Mutations in a nanobody designed against a DUF3828 protein

Target, a DUF3828 domain-containing protein from Flavobacteriaceae: MKRTLYFSLLMISLLVTYTSVAQEDFRNTELVNTVFNALKSQSEKEFLKILPTRNEVEYLIPMVKNAQTNENIPSVDTIISNFEIKAIENFKNISKRGNSFGVLWKDIILEKVSYKSNPDHNVPIERGSITMECSSNDKKFLIVLKKSYKIQDTWRVMDPIKFTLL

Starting nanobody, numbered sequentially along the chain: EVQLVESGGGLVQPGGSLRLSCAASGFDFGGSTMSWVRQAPGKGLEWVADILPKNGQRYYVDSVKGRFTISRDNAKKSLYLQMNSLRAEDTAVYYCARKIGLFDYTDDDEHRGQGTLVTVSS

A model of the two together, with the target as the first chain:
């Protein structure tokens, strides 16, 4: 009984410790706060902070070259410009959709944040999907950051974020 | 237009082998990461294997390591999956897929074909 109890307690402790260490508090991350505050204030300038910086794009390029031929990689300036153009379009579309469904962006509340691993085996950096459950004016909706990458310890979004009415 | 056409599926007994093929067209096959994904009856899509274009590095889901081999022929624009020591749990529709590039800023992870059915049954 004592040996079985010690093993059971050790296994439970290891599971709890492993889960706690492996799981970040995504509710309080800079990425989630930036997305939420950008939507609440309707600020495109704030929203663009979710994109990788020039230095981060430069950091990623060698990893992509190992995964793809060089002919498929645009210049850093082109990557940044395309990301900014597409992110602004994405933000405007989410704002318009939310308005059409009666979302009052100034009054949104962040209810829950969840994370699911969504690995990209083409690069040796972590990727996951972050889901923000929000509410406004009795409307519940999701903001999904489907392809979020942890680039040098900073989370960045690499694709259009999604708006889903609940 | 991207086209991916899988073939080589069929009925096989447990412990048997099959070789799946995928013919690709309409994109830079030699510059693309190619994948196999599968969908078991009543289940979601499961990633099976990747093969990178430049260094040919291969990655596998744990359940198929040592049994499945992904390969490519860039001259023929073809992707292959050699499946050995097949098990009942490998029963699925298998899809050939092109991974979307990291810098494309798009909501799709991949382009997939129509699939080929593999049934592993006594």
């Amino acid at each position: 009984m004592k040996r079985t109890l010690y093993f059971s307690l050790l296994m439970i402790s290891l599971l709890v410790t492993y889960t706690s260490v492996a799981q970040e508090d995504f509710r309080n991350t800079e990425l989630v706060n930036t997305v939420f505050n950008a939507l609440k204030s309707q600020s495109e300038k704030e929203f663009l902070k979710i994109l990788p910086t020039r230095n981060e794009v430069e950091y990623l390029i060698p990893m992509v070259k190992n995964a793809q031929t060089n002919e498929n990689i645009p210049s850093v300036d082109t990557i940044i410009s395309n990301f900014e153009i597409k992110a602004i379009e994405n933000f405007k579309n989410i704002s318009k959709r939310g308005n059409s469904f009666g979302v009052l962006w100034k009054d949104i509340i962040l209810e829950k944040v969840s994370y699911k691993s969504n690995p990209d085996h083409n690069v040796p950096i972590e990727r996951g999907s972050i889901t923000m459950e929000c509410s406004s004016n009795d409307k519940k909706f999701l903001i999904v950051l489907k392809k979020s990458y942890k680039i040098q310890d900073t989370w960045r979004v690499m694709d259009p974020i999604k708006f889903t009415l609940l | 237009e991207v086209q991916l056409v899988e073939s080589g599926g069929g009925l096989v007994q447990p412990g048997g082998s099959l070789r799946l093929s995928c013919a690709a067209s309409g994109f830079d096959f030699g510059g693309s990461t190619m994948s196999w994904v599968r969908q078991a009856p009543g289940k979601g899509l499961e990633w099976v294997a990747d093969i990178l274009p430049k260094n040919g590095q291969r990655y596998y889901v744990d359940s198929v390591k040592g049994r499945f081999t992904i390969s490519r022929d860039n001259a023929k624009k073809s992707l292959y999956l050699q499946m050995n020591s097949l098990r009942a749990e490998d029963t699925a529709v298998y899809y050939c897929a092109r991974k979307i590039g990291l810098f494309d800023y798009t909501d799709d992870d991949e382009h997939r074909g129509q699939g080929t059915l593999v049934t592993v049954s006594s």

None of these binders was made or tested, so all structures and effects on binding are predictions.

The first variant combined Y105Q and T106Y in CDR3. In the starting design, which served as the parent, Y105 lay against target L51, F83, K86, A87 and M158 to P160, and T106 made a backbone hydrogen bond to target K147. The variant ranked worse. It could not be placed reliably on the target, though losing a well-surrounded aromatic ring was a plausible cause.

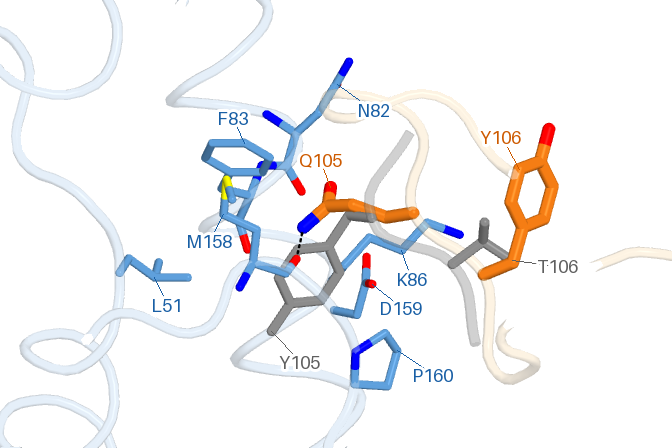
Y105Q and T106Y near target F83, K86 and M158, with old side chains in gray, new ones in orange and target residues in blue. Only one of the repeated predictions is pictured each time, with dashes for its possible hydrogen bonds; a bond that most other predictions lack is treated as absent in the text.

D28T in CDR1 and R58Q in CDR2 replaced residues with no consistent target contact. Predicted affinity was essentially unchanged, and the parent was kept. Neither new side chain engaged the target.

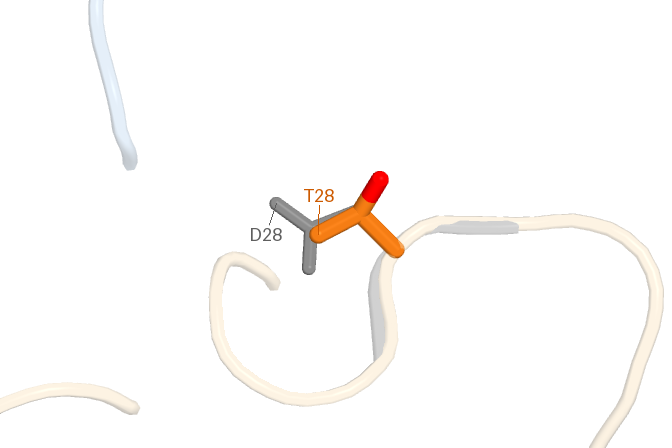
D28T, with the old binder overlaid on the new pose and no target residue near enough to draw.

D28T was next paired with K99Q in CDR3, where the lysine also lacked a steady partner. This variant ranked better and became the parent. Q99 hydrogen-bonded to target N122 and binder K54 settled against target Q68, while T28 stayed free. The added contacts may have helped, but neither mutation was tried alone.

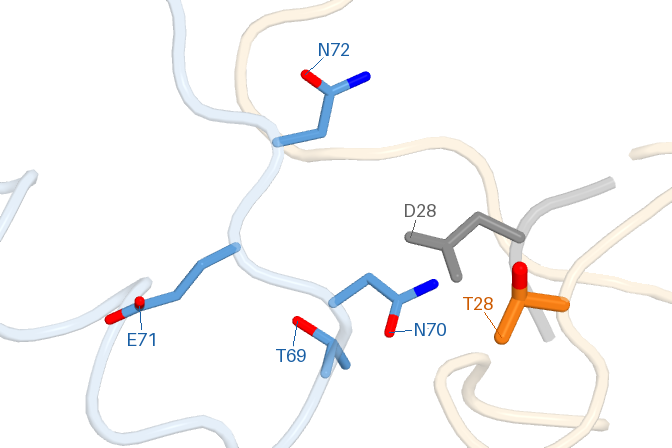
D28T beside target T69, N70, E71 and N72.

K54T and F103T changed a CDR2 lysine resting on target Q68 and a CDR3 ring lodged among target L60, I61, V64, I73, I79 and M158. Predicted affinity fell. T54 hydrogen-bonded to the backbone of target N66, but T103 reached only V64 and I79. A small polar side chain probably left this hydrophobic patch poorly covered, a loss that new bonds to target E71 did not offset.

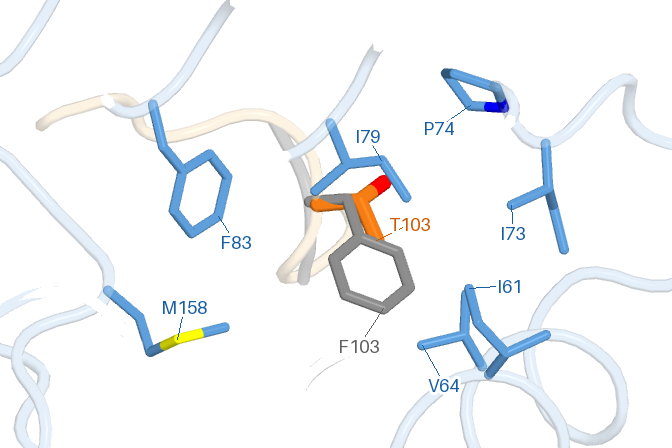
F103T among target I61, V64, I73, I79 and M158.

G56D in CDR2 and I100P in CDR3 altered positions that had no lasting hold on the target. The pair was expected to enhance affinity and was carried forward. D56 found no partner and P100 only grazed target K147, yet binder F103 now also reached target V57 and F83, and binder K54 traded target Q68 for a hydrogen bond to N66. Proline may have steadied the loop, although its effect could not be separated from that of G56D.

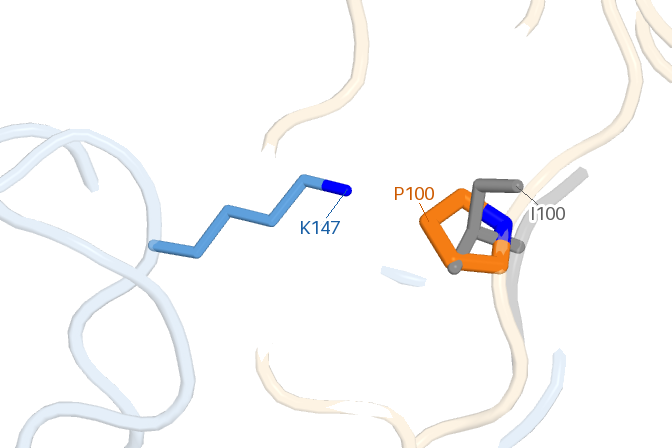
I100P next to target K147.

The next variant carried T33Y and L102W. T33 in CDR1 had hydrogen-bonded to target N122, and L102 in CDR3 had nestled against target L60, V64, Y149 and M158. It ranked far worse. Y33 made only glancing contacts, and binder D50 and L52 lost target H121. W102 gave up target L60 while gaining V123, I125 and a hydrogen bond to D120. The larger rings probably disturbed the surrounding fit.

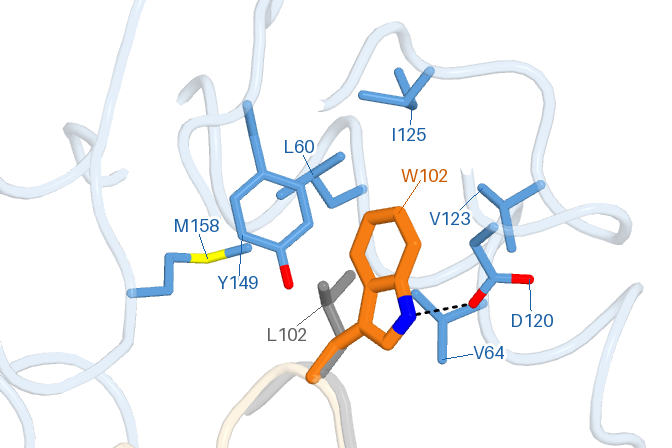
L102W among target L60, V64, D120, Y149 and M158.

Y105F removed the hydroxyl from the ring lying against target F83, K86 and M158 to P160, and D108N neutralized a CDR3 aspartate that formed salt bridges with target K146 and K147. Together they were expected to reduce affinity. F105 kept the tyrosine's neighbors, whereas N108 held no steady contact. That pointed to the lost charge, without excluding a role for the hydroxyl.

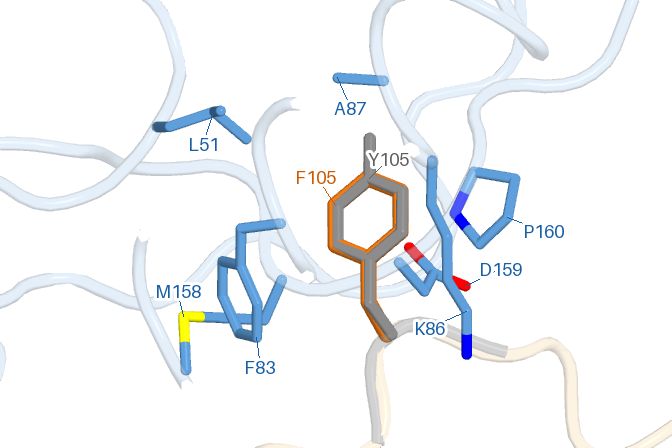
Y105F against target L51, F83, K86 and P160.

F103S and D107W replaced the ring in the target's hydrophobic patch and a CDR3 aspartate paired with target K162. Predicted affinity fell sharply. No dependable pose emerged, so the likely explanation rested on what had been removed: broad nonpolar packing and a salt bridge.

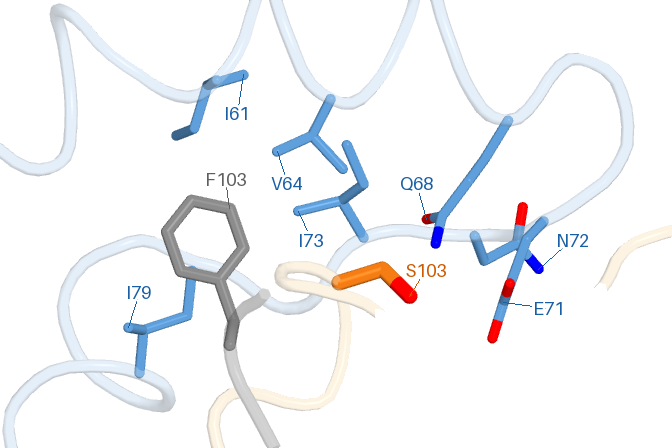
F103S, with the variant overlaid on the parent's pose, near target I61, V64, I73 and I79.

Y59W and F103W enlarged a CDR2 aromatic touching target H121 and the aromatic in the hydrophobic patch. The variant ranked worse than the parent. W59 still met H121. W103 gained target P74 but lost V64 and F83, and binder L102 came away from target L60 and V64. The indole may have been too bulky to share the patch with that leucine.

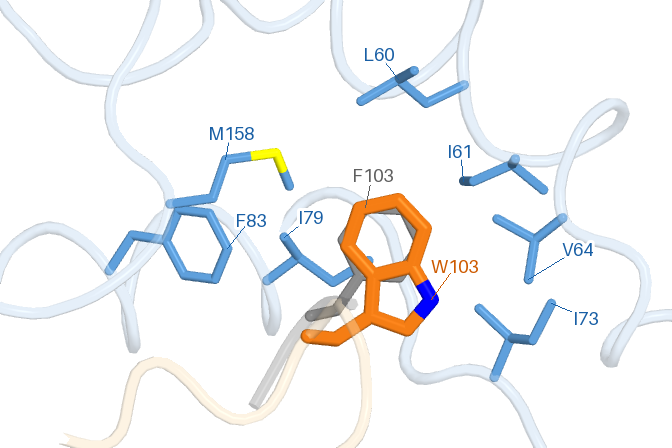
F103W among target L60, I61, V64, I79 and F83.

L102I changed the branching of the leucine on target L60, V64, Y149 and M158, while D104G stripped the side chain from a CDR3 residue with a backbone hydrogen bond to target K86. Predicted affinity dropped. I102 kept those neighbors and added V123, and G104 kept the bond, so their own contacts did not explain the result. Binder F103 did lose target F83, perhaps reflecting a shifted or looser loop.

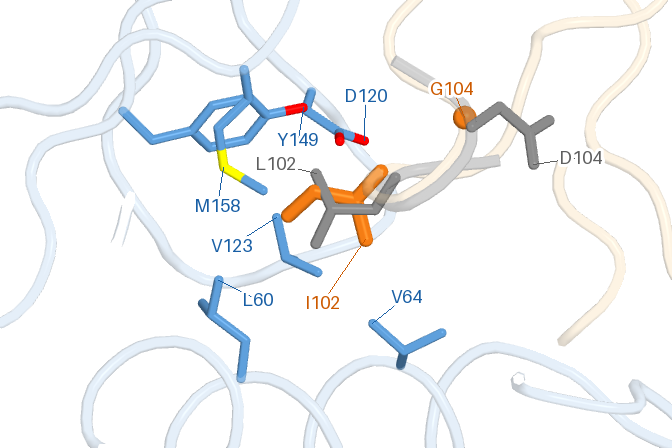
L102I and D104G with target L60, V64, V123, Y149 and M158.

G31L and Y105K replaced a CDR1 glycine that skimmed target Q68 and E71 and the tyrosine seated between the target's F83 helix and M158 loop. This combination ranked worse. L31 engaged target N70, and K105 formed a salt bridge with target D159 but lost L51, F83, A87 and P160. Binder D107 also parted from target K162. A flexible, charged chain seemed a poor substitute for a broad ring.

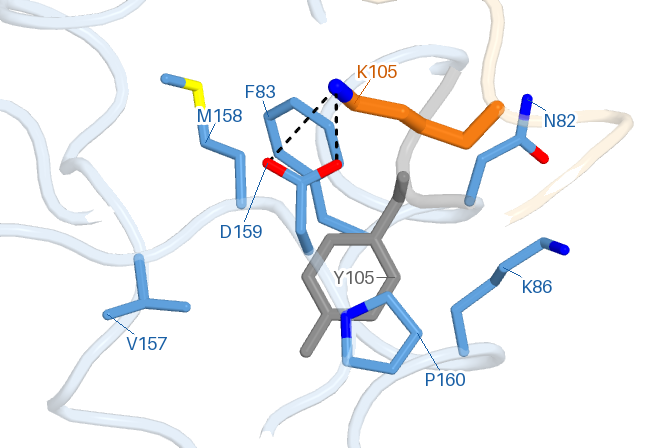
Y105K near target F83, K86, M158 and D159.

Y105F returned alongside D108I, again changing the ring beside target F83 and the aspartate bridging target K146 and K147. The mutations were expected to reduce affinity. F105 packed as the tyrosine had, I108 found no partner, and the salt bridge from binder D107 to target K162 disappeared. Lost charge pairing was again the likelier cause, though both Y105F variants also lacked the hydroxyl.

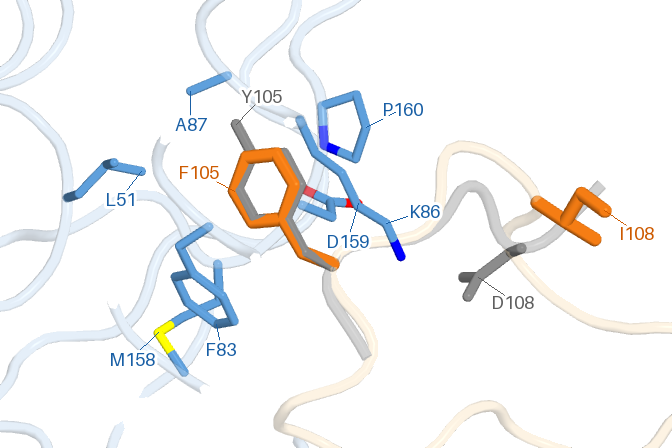
Y105F and D108I with target L51, F83, K86 and M158 to P160.

N55G removed a CDR2 side chain with no regular target contact, and Q99K restored the original lysine in place of the glutamine bonded to target N122. Predicted affinity rose greatly, and this variant became the parent. The mutated residues offered no direct explanation, since G55 had no steady contact and K99 sat near the like-charged target R127. Elsewhere, binder G31 gained a backbone hydrogen bond with target N70, and binder L52 and P53 met target Q68 and T69, respectively. Glycine may have let CDR2 settle differently, but N55G was not tried alone.

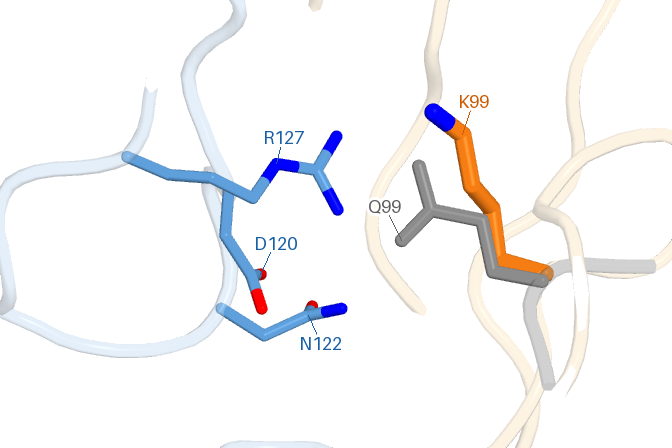
Q99K near target D120, N122 and R127.

T106S and D108E were conservative mutations in CDR3. T106 had made a backbone hydrogen bond to target K147, and D108 had formed salt bridges with target R127 and K147. The variant ranked far worse. Both new residues merely brushed the target, and those bonds were gone. Because glutamate kept the charge, side-chain length or shape appeared to matter in this stretch.

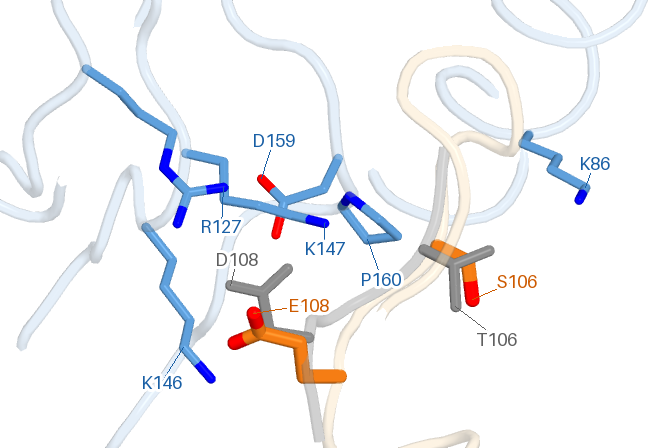
T106S and D108E near target R127, K146, K147 and D159.

L52Q and G101N changed a CDR2 leucine lying on target Q68 and a CDR3 glycine lightly touching target E71. A large fall in predicted affinity followed. Q52 hydrogen-bonded to the backbone of target H121, and N101 pressed against target V64 and Q68. Binder G31 and P53 lost their hold on target Q68 to N70, suggesting that the new contacts displaced more useful ones.

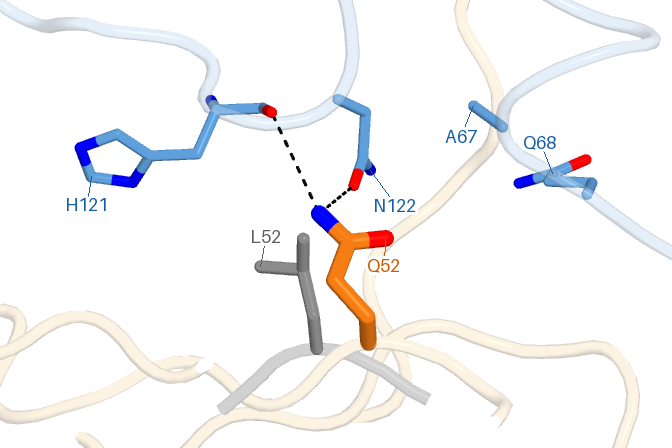
L52Q with target A67, Q68, H121 and N122.

P53L and G101R replaced the CDR2 proline against target Q68 and T69 and the same glycine near target E71. This pair was expected to reduce affinity greatly. L53 spread over target N66 to T69 and R101 met Q68, but binder G31, L52 and K54 all lost interactions with that loop. Crowding around target Q68 was a reasonable inference, and either mutation could have caused it.

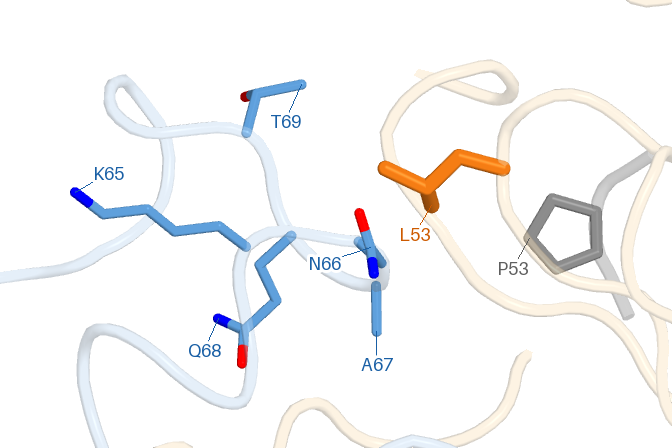
P53L beside target K65, N66, A67, Q68 and T69.

The best design carried D28T, N55G, G56D and I100P, with position 99 back at lysine, and ranked far better than the start.

Its sequence: EVQLVESGGGLVQPGGSLRLSCAASGFTFGGSTMSWVRQAPGKGLEWVADILPKGDQRYYVDSVKGRFTISRDNAKKSLYLQMNSLRAEDTAVYYCARKPGLFDYTDDDEHRGQGTLVTVSS

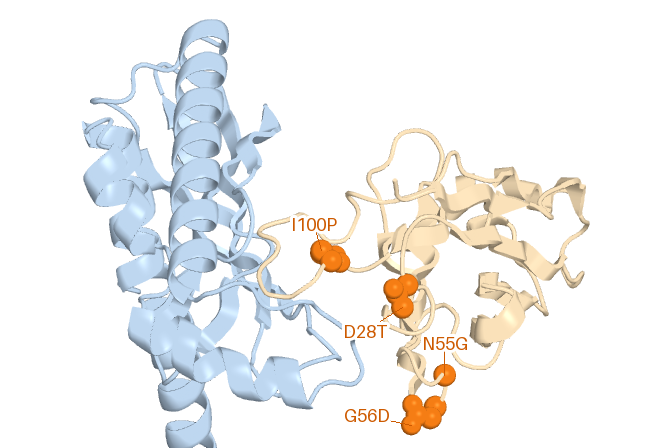
The whole final complex, with the target in pale blue, the binder in pale orange and side chains that differ from the start as orange spheres.

Overall, the predictions favored a binder whose CDR3 covered the target's hydrophobic surface with closely fitting side chains: leucine at 102, phenylalanine at 103 and tyrosine at 105. Beside these, they favored aspartates at binder positions 107 to 109 facing target R127, K146, K147 and K162, with binder T106 bonded to K147 through the backbone. Every variant that replaced D108 ranked worse, even with glutamate, while D109 was never varied. At the edges, the preferred design held the target's Q68 to N70 loop with G31, L52, P53, K54 and D56, and target H121 and N122 with T33, W47, D50 and Y59.

The predictions disfavored small polar residues at binder position 103, nonaromatic ones at 105, tryptophan at 102 or 103, and added bulk at 33, 53 or 101, even when new contacts formed. Because mutations came in pairs, these preferences remained inferences. The predicted gains came from changes around the core, including glycine at 55 and proline at 100, that left its hydrophobic and acidic side chains in place.